An antibody Fv against LYR motif-containing protein 9

The target is LYR motif-containing protein 9: MAPLPGAELVQRPLQLYRYLLCCCRQLPTQGIQEHYKHAVRQSFRVHADEDNPERIQQIIKRAIEDADWVMNKYRKQH

The starting Fv, numbered sequentially along each chain: VH: EVQLVESGGGLVQPGGSLRLSCAASGFSRRISSMHWVRQAPGKGLEWVAYISTSLGMIYYADSVKGRFTISADTSKNTAYLQMNSLRAEDTAVYYCARERRKDEDGDGGLYYWGQGTLVTVSS VL: DIQMTQSPSSLSASVGDRVTITCRASQSIYDDLAWYQQKPGKAPKLLIYSATNLQSGVPSRFSGSRSGTDFTLTISSLQPEDFATYYCQQYEDYPYTFGQGTKVEIK

Here is the predicted structure of the unmutated complex.
């Protein structure tokens, strides 16, 4: 199950970026939102030259799984 | 051995166009991302544009949006800046620049810079 | 957009002086700040990345520090080759932005 609607539509890096920022906006406080927005930006900077299609899909899959974990963690706190 | 080389600068009238190129060589990995940074004579540095074809991301400074188009051809290790509707305030030395990546033992910050190419827009 | 306010805009110093240059970010940029040195007619040279990390090949008299949104470049003992213009730059979010620069001149 995806952490937000539309996770199953994420196939490309820019779609992942938009999806992850949308996930960040659902977090409970401004401070937590900004923390995870920073993490997203840093991760995308690190992968700016990745050109292996299989590696890109692995990164996308892992990022969606990590977002689900983070979102579930903070839902219990609200 | 690692180099970024800009070309395509010159004298142009207001309203004119120029295309700048940034050729990369000596990097261990093909380049799919690049920044352009400019510096007007006697002034500070201004970030202009960024592309990553790998990420599908393109960003521009507000001062150039709608007039400049950044692109890259990874098979040629070259990035481009198409500059249209040029104005006197676009007069500057234009640098291409990029970060080192993780596999180059790098993080943020623009480590690699070209020598710059001068664009003069005479009024 | 994230504004970088750099001070001073210029300073005069003697060889051996301790020099401090500051930048303030208009919002949190975490440690995503770089310092550059530029000499006339040359491209900028990266000195410091991630606010405090000295770039390989840069002399140890250069250091960077952060306190919240305030960032400092320090040259502990100014050398003749350090007379140049210095810029800070944030790379937390697009558009990337530079401070206006600090020109360090011979007194």
């Amino acid at each position: 199950m995806a952490p937000l609607p539309g996770a199953e539509l994420v196939q490309r890096p820019l779609q992942l970026y938009r999806y992850l920022l949308c996930c960040c906006r659902q977090l409970p406080t401004q401070g937590i939102q900004e923390h995870y927005k920073h993490a997203v930006r840093q991760s995308f900077r690190v992968h700016a030259d990745e050109d292996n299609p299989e590696r890109i899909q692995q990164i996308i899959k892992r990022a969606i799984e990590d977002a689900d974990w983070v979102m579930n963690k903070y839902r219990k706190q609200h | 051995e690692v180099q970024l080389v800009e070309s395509g600068g010159g004298l142009v009238q207001p309203g004119g166009s120029l295309r700048l190129s940034c050729a990369a060589s000596g990097f261990s990995r093909r380049i799919s991302s690049m920044h352009w940074v400019r510096q007007a004579p006697g002034k500070g540095l201004e970030w202009v544009a960024y592309i990553s074809t790998s990420l599908g991301m393109i960003y521009y400074a507000d001062s150039v949006k709608g007039r400049f188009t950044i692109s890259a051809d990874t098979s040629k290790n070259t990035a481009y800046l198409q500059m249209n509707s040029l104005r006197a305030e676009d007069t500057a030395v234009y640098y291409c620049a990029r970060e080192r990546r993780k596999d180059e033992d790098g993080d943020g910050g623009l480590y690699y810079w070209g020598q710059g190419t001068l664009v003069t827009v005479s009024s | 957009d994230i504004q970088m306010t750099q001070s001073p805009s210029s300073l005069s110093a003697s060889v051996g002086d301790r020099v401090t240059i500051t930048c303030r970010a208009s919002q949190s940029i975490y440690d995503d700040l770089a310092w550059y040195q530029q000499k006339p007619g040359k491209a900028p040279k990266l000195l410091i990345y991630s606010a405090t990390n000295l770039q390989s090949g840069v002399p140890s008299r250069f250091s960077g520090s952060r306190s919240g949104t305030d960032f400092t470049l320090t040259i502990s003992s100014l050398q003749p080759e350090d007379f140049a213009t210095y810029y800070c730059q944030q790379y937390e979010d697009y558009p990337y932005t530079f401070g206006q620069g600090t020109k360090v001149e011979i007194k």

All structures and effects on binding described here are a prediction model's plausible guesses, not measurements.

The first step puts lysine in place of heavy Gly56 and is a predicted setback. The glycine only grazes target Leu14, and with lysine the model finds no reliable arrangement of the complex. The loop may need glycine's small size or flexibility. The starting design remains the reference, the best design so far, on which the next replacement is made.

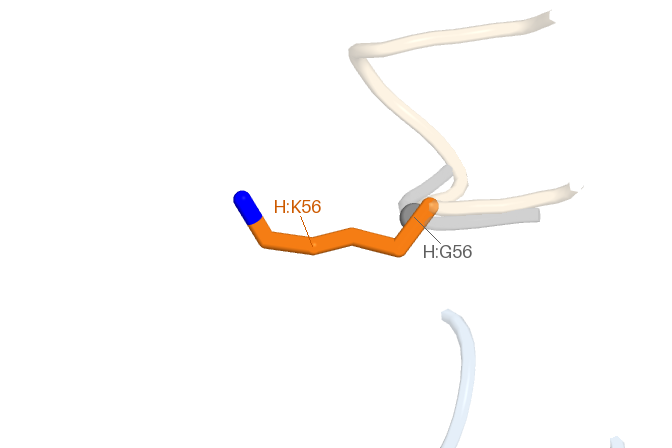
Lysine (orange) in place of heavy Gly56 (gray), with no target residue (blue in other close-ups) near enough to be drawn. Only one of the repeated predictions is pictured each time, with dashes for its possible hydrogen bonds; some don't hold up in repeat predictions, and the text doesn't count them.

With leucine in place of heavy Arg29, the Fv is predicted to bind far more weakly than the reference. The arginine rests against target Asp49 and forms a salt bridge with Glu50. Leucine has no charge to offer this acidic loop, which may be why the variant cannot be placed with confidence.

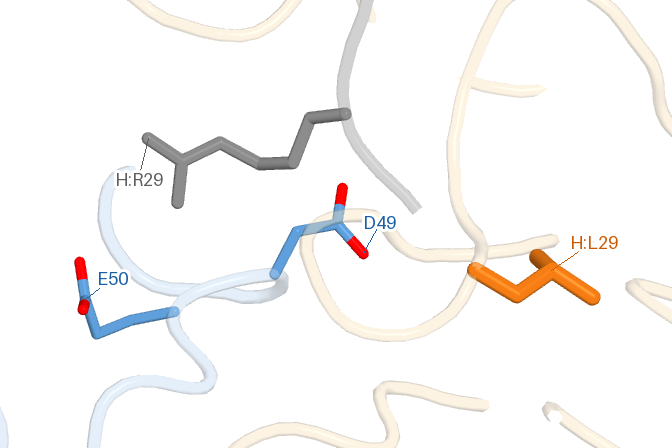
Leucine in place of heavy Arg29, overlaid on the earlier pose, with target Asp49 and Glu50.

Our model suggests that threonine in place of heavy Leu55 greatly enhances recognition. Threonine keeps leucine's contacts with target Pro13 and Phe44 and the backbone hydrogen bond to Leu14, while giving up Ala48. Heavy Met57 now reaches target Phe44, so the shorter side chain may let the loop settle better. This design becomes the reference.

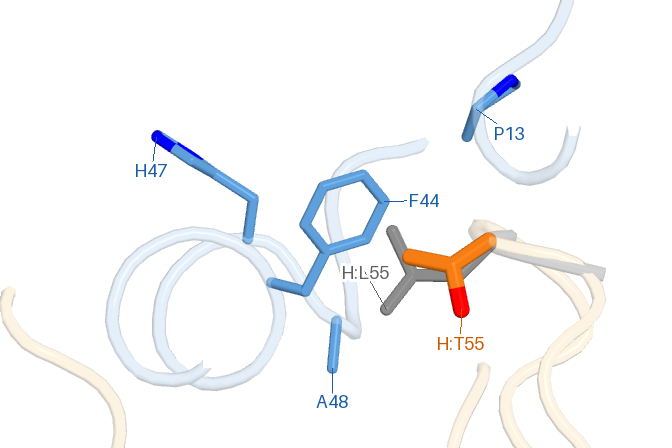
Threonine in place of heavy Leu55, with target Pro13, Phe44, His47 and Ala48.

With asparagine in place of light Tyr30, predicted binding is worse than that of the reference. Contact with target His38 persists, but the hydrogen bond to the Glu34 backbone goes, presumably because asparagine is too short. A new hydrogen bond from light Asp32 to target His38 apparently does not compensate.

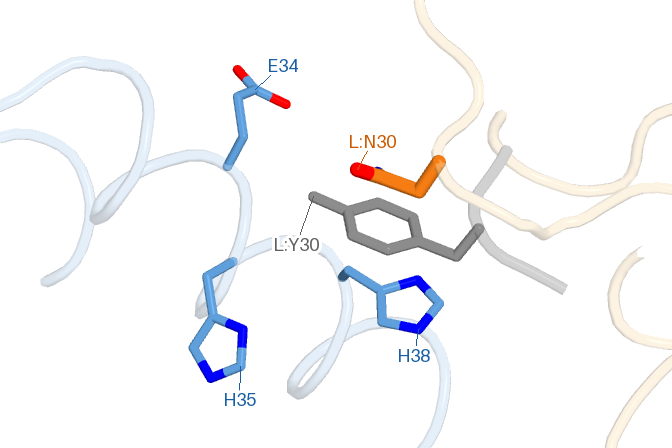
Asparagine in place of light Tyr30, with target Glu34, His35 and His38.

The next step combines threonine in place of heavy Ser33, phenylalanine in place of heavy Met57 and histidine in place of heavy Asp107, and is likely a setback. Threonine touches target Ala48 and Asp49 but loses serine's hydrogen bonds to Asp49. Phenylalanine adds contact with target Leu14, while histidine trades a salt bridge with target Arg45 for packing and a hydrogen bond to its backbone. The polar losses may outweigh the gains, though no replacement can be singled out.

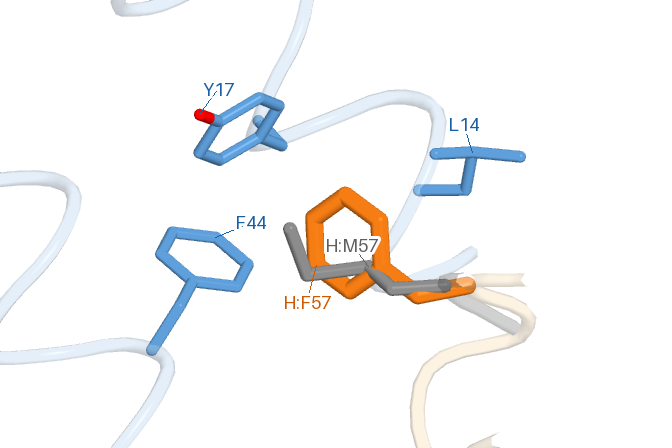
Phenylalanine in place of heavy Met57, with target Leu14, Tyr17 and Phe44.

An Fv with tyrosine in place of both heavy Ser54 and heavy Thr55, and histidine in place of light Tyr30, is expected to bind far more weakly. The old residues hydrogen-bond to the target backbone at Glu50, Leu14 and Glu34, respectively. Adjacent rings may crowd the heavy loop, but the new complex is too uncertain to confirm this.

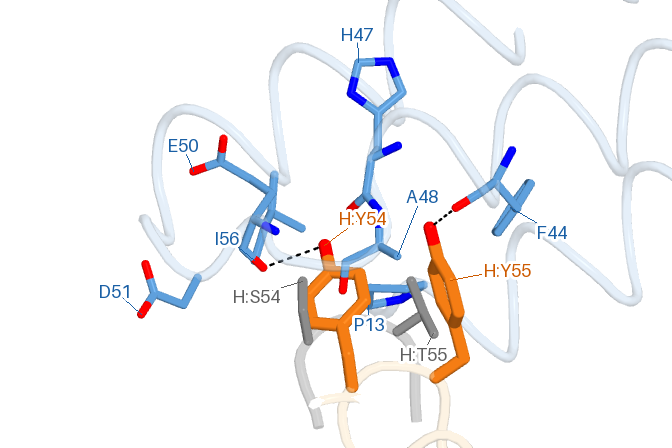
Tyrosines in place of heavy Ser54 and Thr55, with target residues including Pro13, Phe44 and Glu50.

The model suggests that arginine in place of heavy Tyr50 severely hinders recognition. Either residue only brushes target Ala48, so the harm seems indirect. Heavy Ser32 and Ser33 lose their backbone hydrogen bonds to target Asp49, and heavy Arg30 loses its salt bridge with target Asp51.

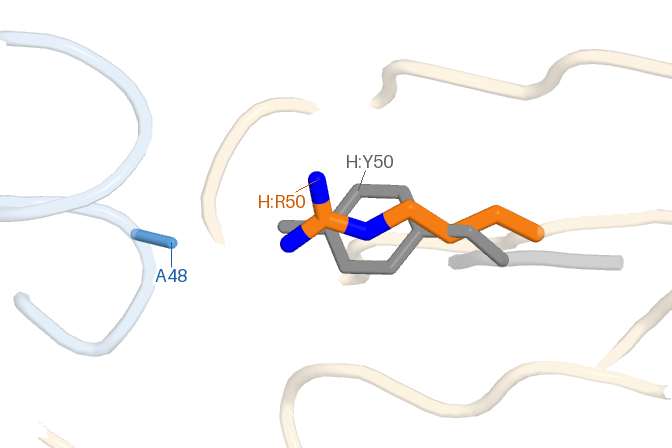
Arginine in place of heavy Tyr50, with target Ala48.

With tyrosine in place of heavy Ile31, proline in place of heavy Ser54 and isoleucine in place of heavy Met57, computed binding is worse than that of the reference. Tyrosine and proline add packing along the target's acidic loop, and isoleucine keeps methionine's partners. Proline, however, cannot donate serine's hydrogen bond to the target Glu50 backbone, a possible cause that this step does not isolate.

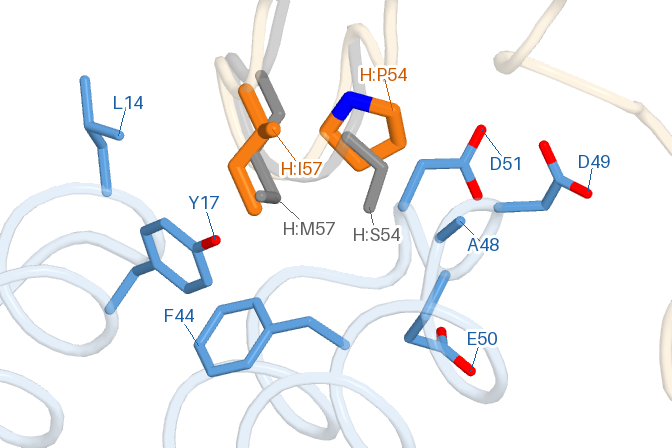
Proline and isoleucine in place of heavy Ser54 and Met57, with target residues including Tyr17, Phe44, Asp49 and Glu50.

Valine in place of heavy Tyr59, phenylalanine in place of light Tyr30 and arginine in place of light Tyr96 are together a predicted setback. Valine loses a faint contact with target Tyr17, and phenylalanine no longer hydrogen-bonds to target Glu34. Arginine brings a positive charge close to target Arg45. Any of these could contribute.

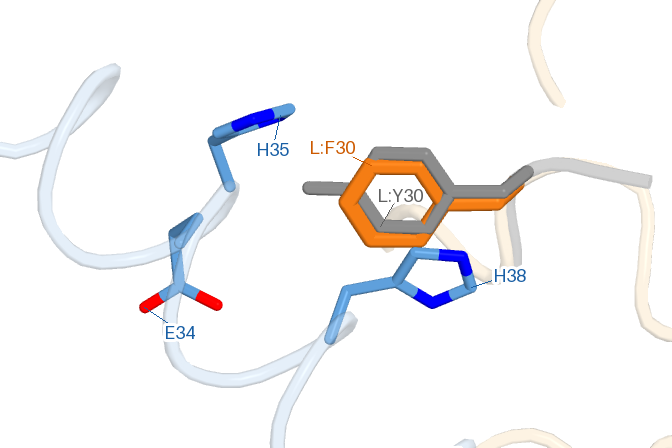
Phenylalanine in place of light Tyr30, with target Glu34, His35 and His38.

The Fv with leucine in place of heavy Ser32 is predicted to bind more strongly than the reference. The backbone hydrogen bond to target Asp49 survives, and the larger side chain now lies against Asp49 and Asp51. The gain probably comes from adding packing without sacrificing a polar contact. Leucine joins heavy Thr55 in the new reference.

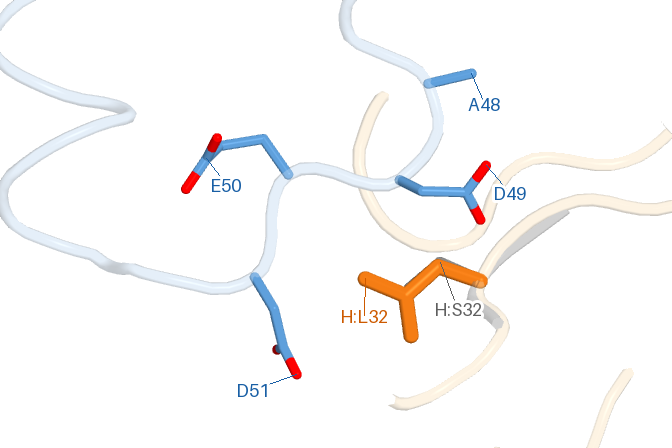
Leucine in place of heavy Ser32, with target Ala48, Asp49, Glu50 and Asp51.

Our model suggests that tyrosine in place of heavy Ser54, this time alone, greatly hinders recognition. The ring reaches target Pro13, His47, Ala48, Glu50 and Ile56, but serine's contact with Asp49 and hydrogen bond to the Glu50 backbone are gone. Broader contact seems a poor substitute for that close polar fit.

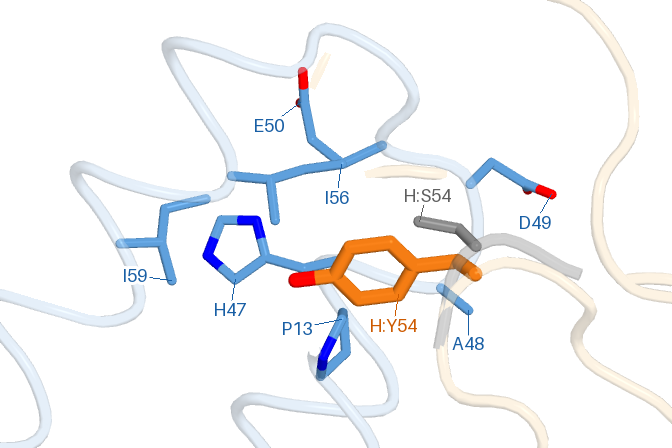
Tyrosine in place of heavy Ser54, with target residues including Pro13, His47, Glu50 and Ile56.

With threonine in place of heavy Gly108, predicted binding is on par with that of the reference. Both residues merely skim target Arg45. Heavy Asp107 loses its salt bridge to that arginine at no evident cost, and the replacement is not kept.

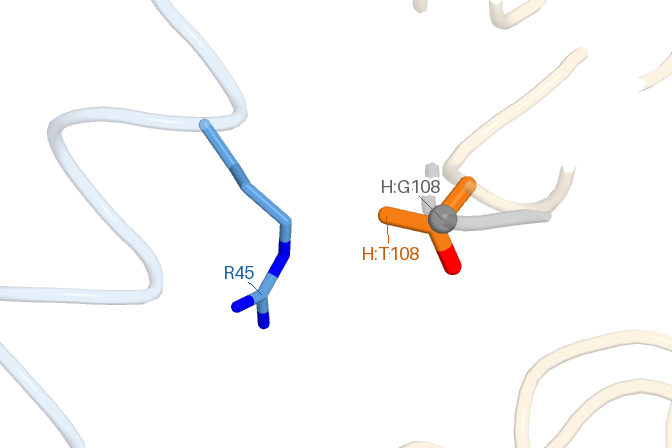
Threonine in place of heavy Gly108, with target Arg45.

Tyrosine in place of light Asp32 is likely a wash. A salt bridge with target Arg45 gives way to packing against His38 and Gln42, and light Tyr30 loses its hydrogen bond to target Glu34. Heavy Glu99 takes up the pairing with target Arg45, which may balance the losses. The reference stands.

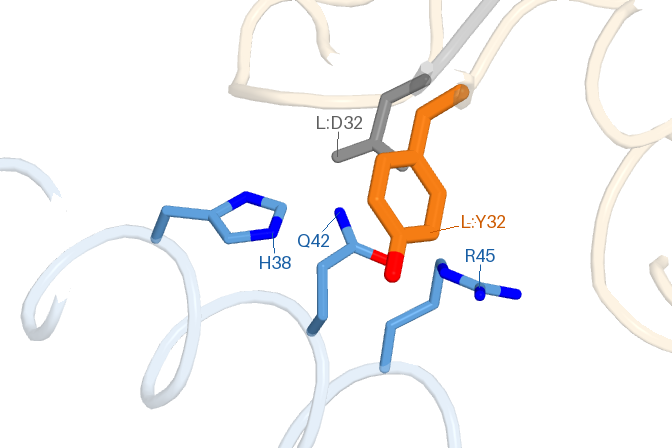
Tyrosine in place of light Asp32, with target His38, Gln42 and Arg45.

An Fv with glutamine in place of light Glu92 is expected to be a far weaker binder. The glutamate hydrogen-bonds to target His38 and forms a salt bridge with Arg41, whereas the variant yields no trustworthy binding geometry. Glutamine has nearly the same shape, which points to the charge as what matters.

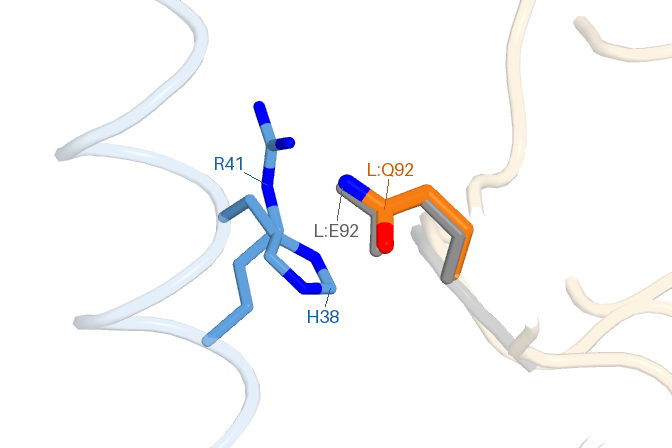
Glutamine in place of light Glu92, overlaid on the earlier pose, with target His38 and Arg41.

The model suggests that histidine in place of heavy Ser54 sharply impairs recognition. Histidine keeps a hydrogen bond to the target Glu50 backbone, so that bond alone is not enough. It leaves target Asp49 for Pro13 and Ile56, and heavy Ser33 loses its packing against target Ala48, hinting that bulk disturbs the local fit.

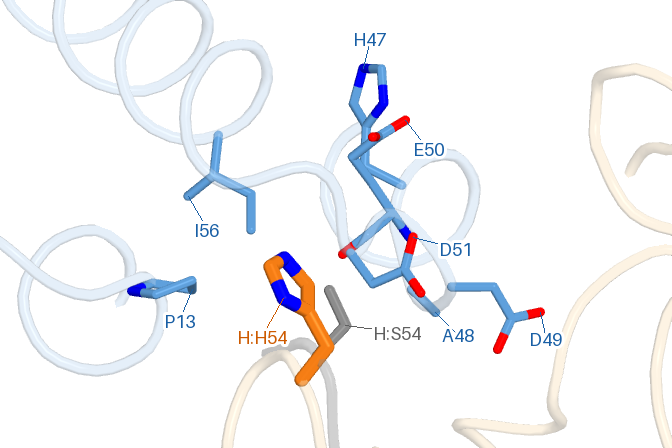
Histidine in place of heavy Ser54, with target residues including Pro13, Asp49, Glu50 and Ile56.

With lysine in place of heavy Ser54, computed binding is far worse than that of the reference. Serine fits against target Asp49 and Glu50, while the lysine variant has no dependable placement. A positive charge might seem suited to these acids, but size again appears to count for more.

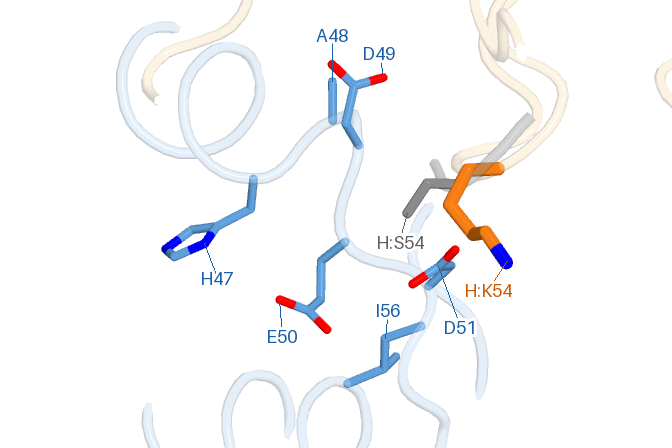
Lysine in place of heavy Ser54, with target residues including Asp49, Glu50 and Asp51.

Histidine in place of heavy Arg98, glutamine in place of light Tyr91 and tryptophan in place of light Tyr96 are together a predicted improvement. Histidine gives up a salt bridge with target Asp49. Glutamine keeps tyrosine's contacts with target Arg45 and adds a side-chain hydrogen bond, while tryptophan presses against Arg45 where its predecessor hardly reached. Heavy Glu99 takes over from heavy Asp107 in pairing with the same arginine. Better enclosure of Arg45 is a plausible explanation, though the credit belongs to the set, and all three are kept.

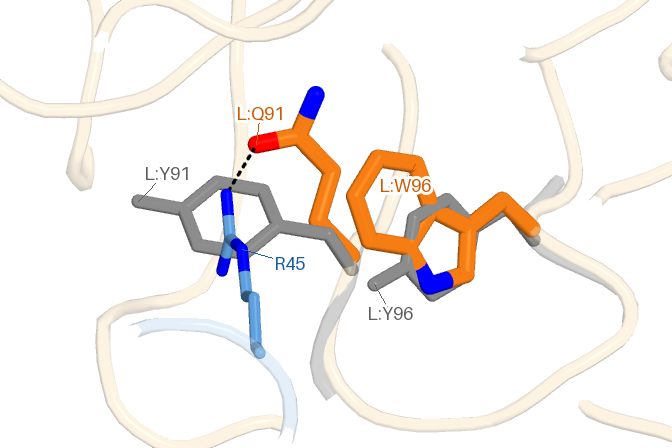
Glutamine and tryptophan in place of light Tyr91 and Tyr96, with target Arg45.

The best design overall carries heavy Leu32, Thr55 and His98 with light Gln91 and Trp96. It is predicted to bind far better than the starting Fv, and its interface is modelled with confidence.

Its sequence is: VH: EVQLVESGGGLVQPGGSLRLSCAASGFSRRILSMHWVRQAPGKGLEWVAYISTSTGMIYYADSVKGRFTISADTSKNTAYLQMNSLRAEDTAVYYCAHERRKDEDGDGGLYYWGQGTLVTVSS VL: DIQMTQSPSSLSASVGDRVTITCRASQSIYDDLAWYQQKPGKAPKLLIYSATNLQSGVPSRFSGSRSGTDFTLTISSLQPEDFATYYCQQQEDYPWTFGQGTKVEIK

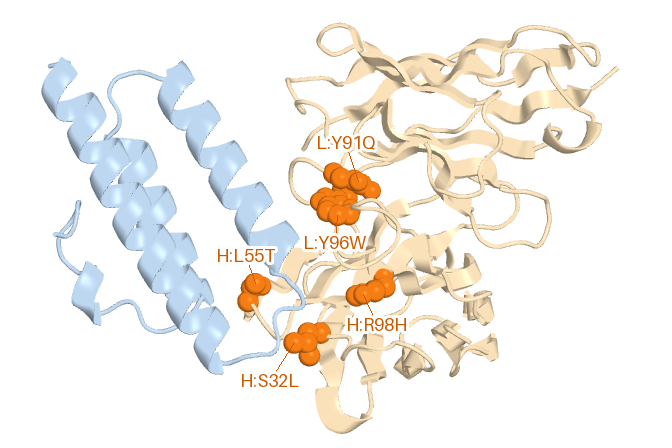
The final complex, with the target pale blue, the Fv pale orange and the side chains that differ from the start as orange spheres.

The predictions favor a binder that meets the target's acidic loop, Asp49 to Asp51, with arginines at heavy 29, 30 and 101, leucine at heavy 32, and small hydrogen-bonding serines at heavy 33, 52 and 54. Nearby, they favor a compact threonine at heavy 55 against target Phe44, with heavy Met57 covering target Tyr17 and Phe44.

On the target's basic side, they favor acids at light 92 and 93 facing Arg41, and tyrosine at light 30 beside target His38. Target Arg45 is best served by the charges of light Asp32 and heavy Glu99, a hydrogen-bonding side chain at light 91 and a broad aromatic ring at light 96. The predictions argue against neutralizing heavy Arg29 or light Glu92, enlarging heavy Ser54, and putting long positive side chains at heavy 50 or 56.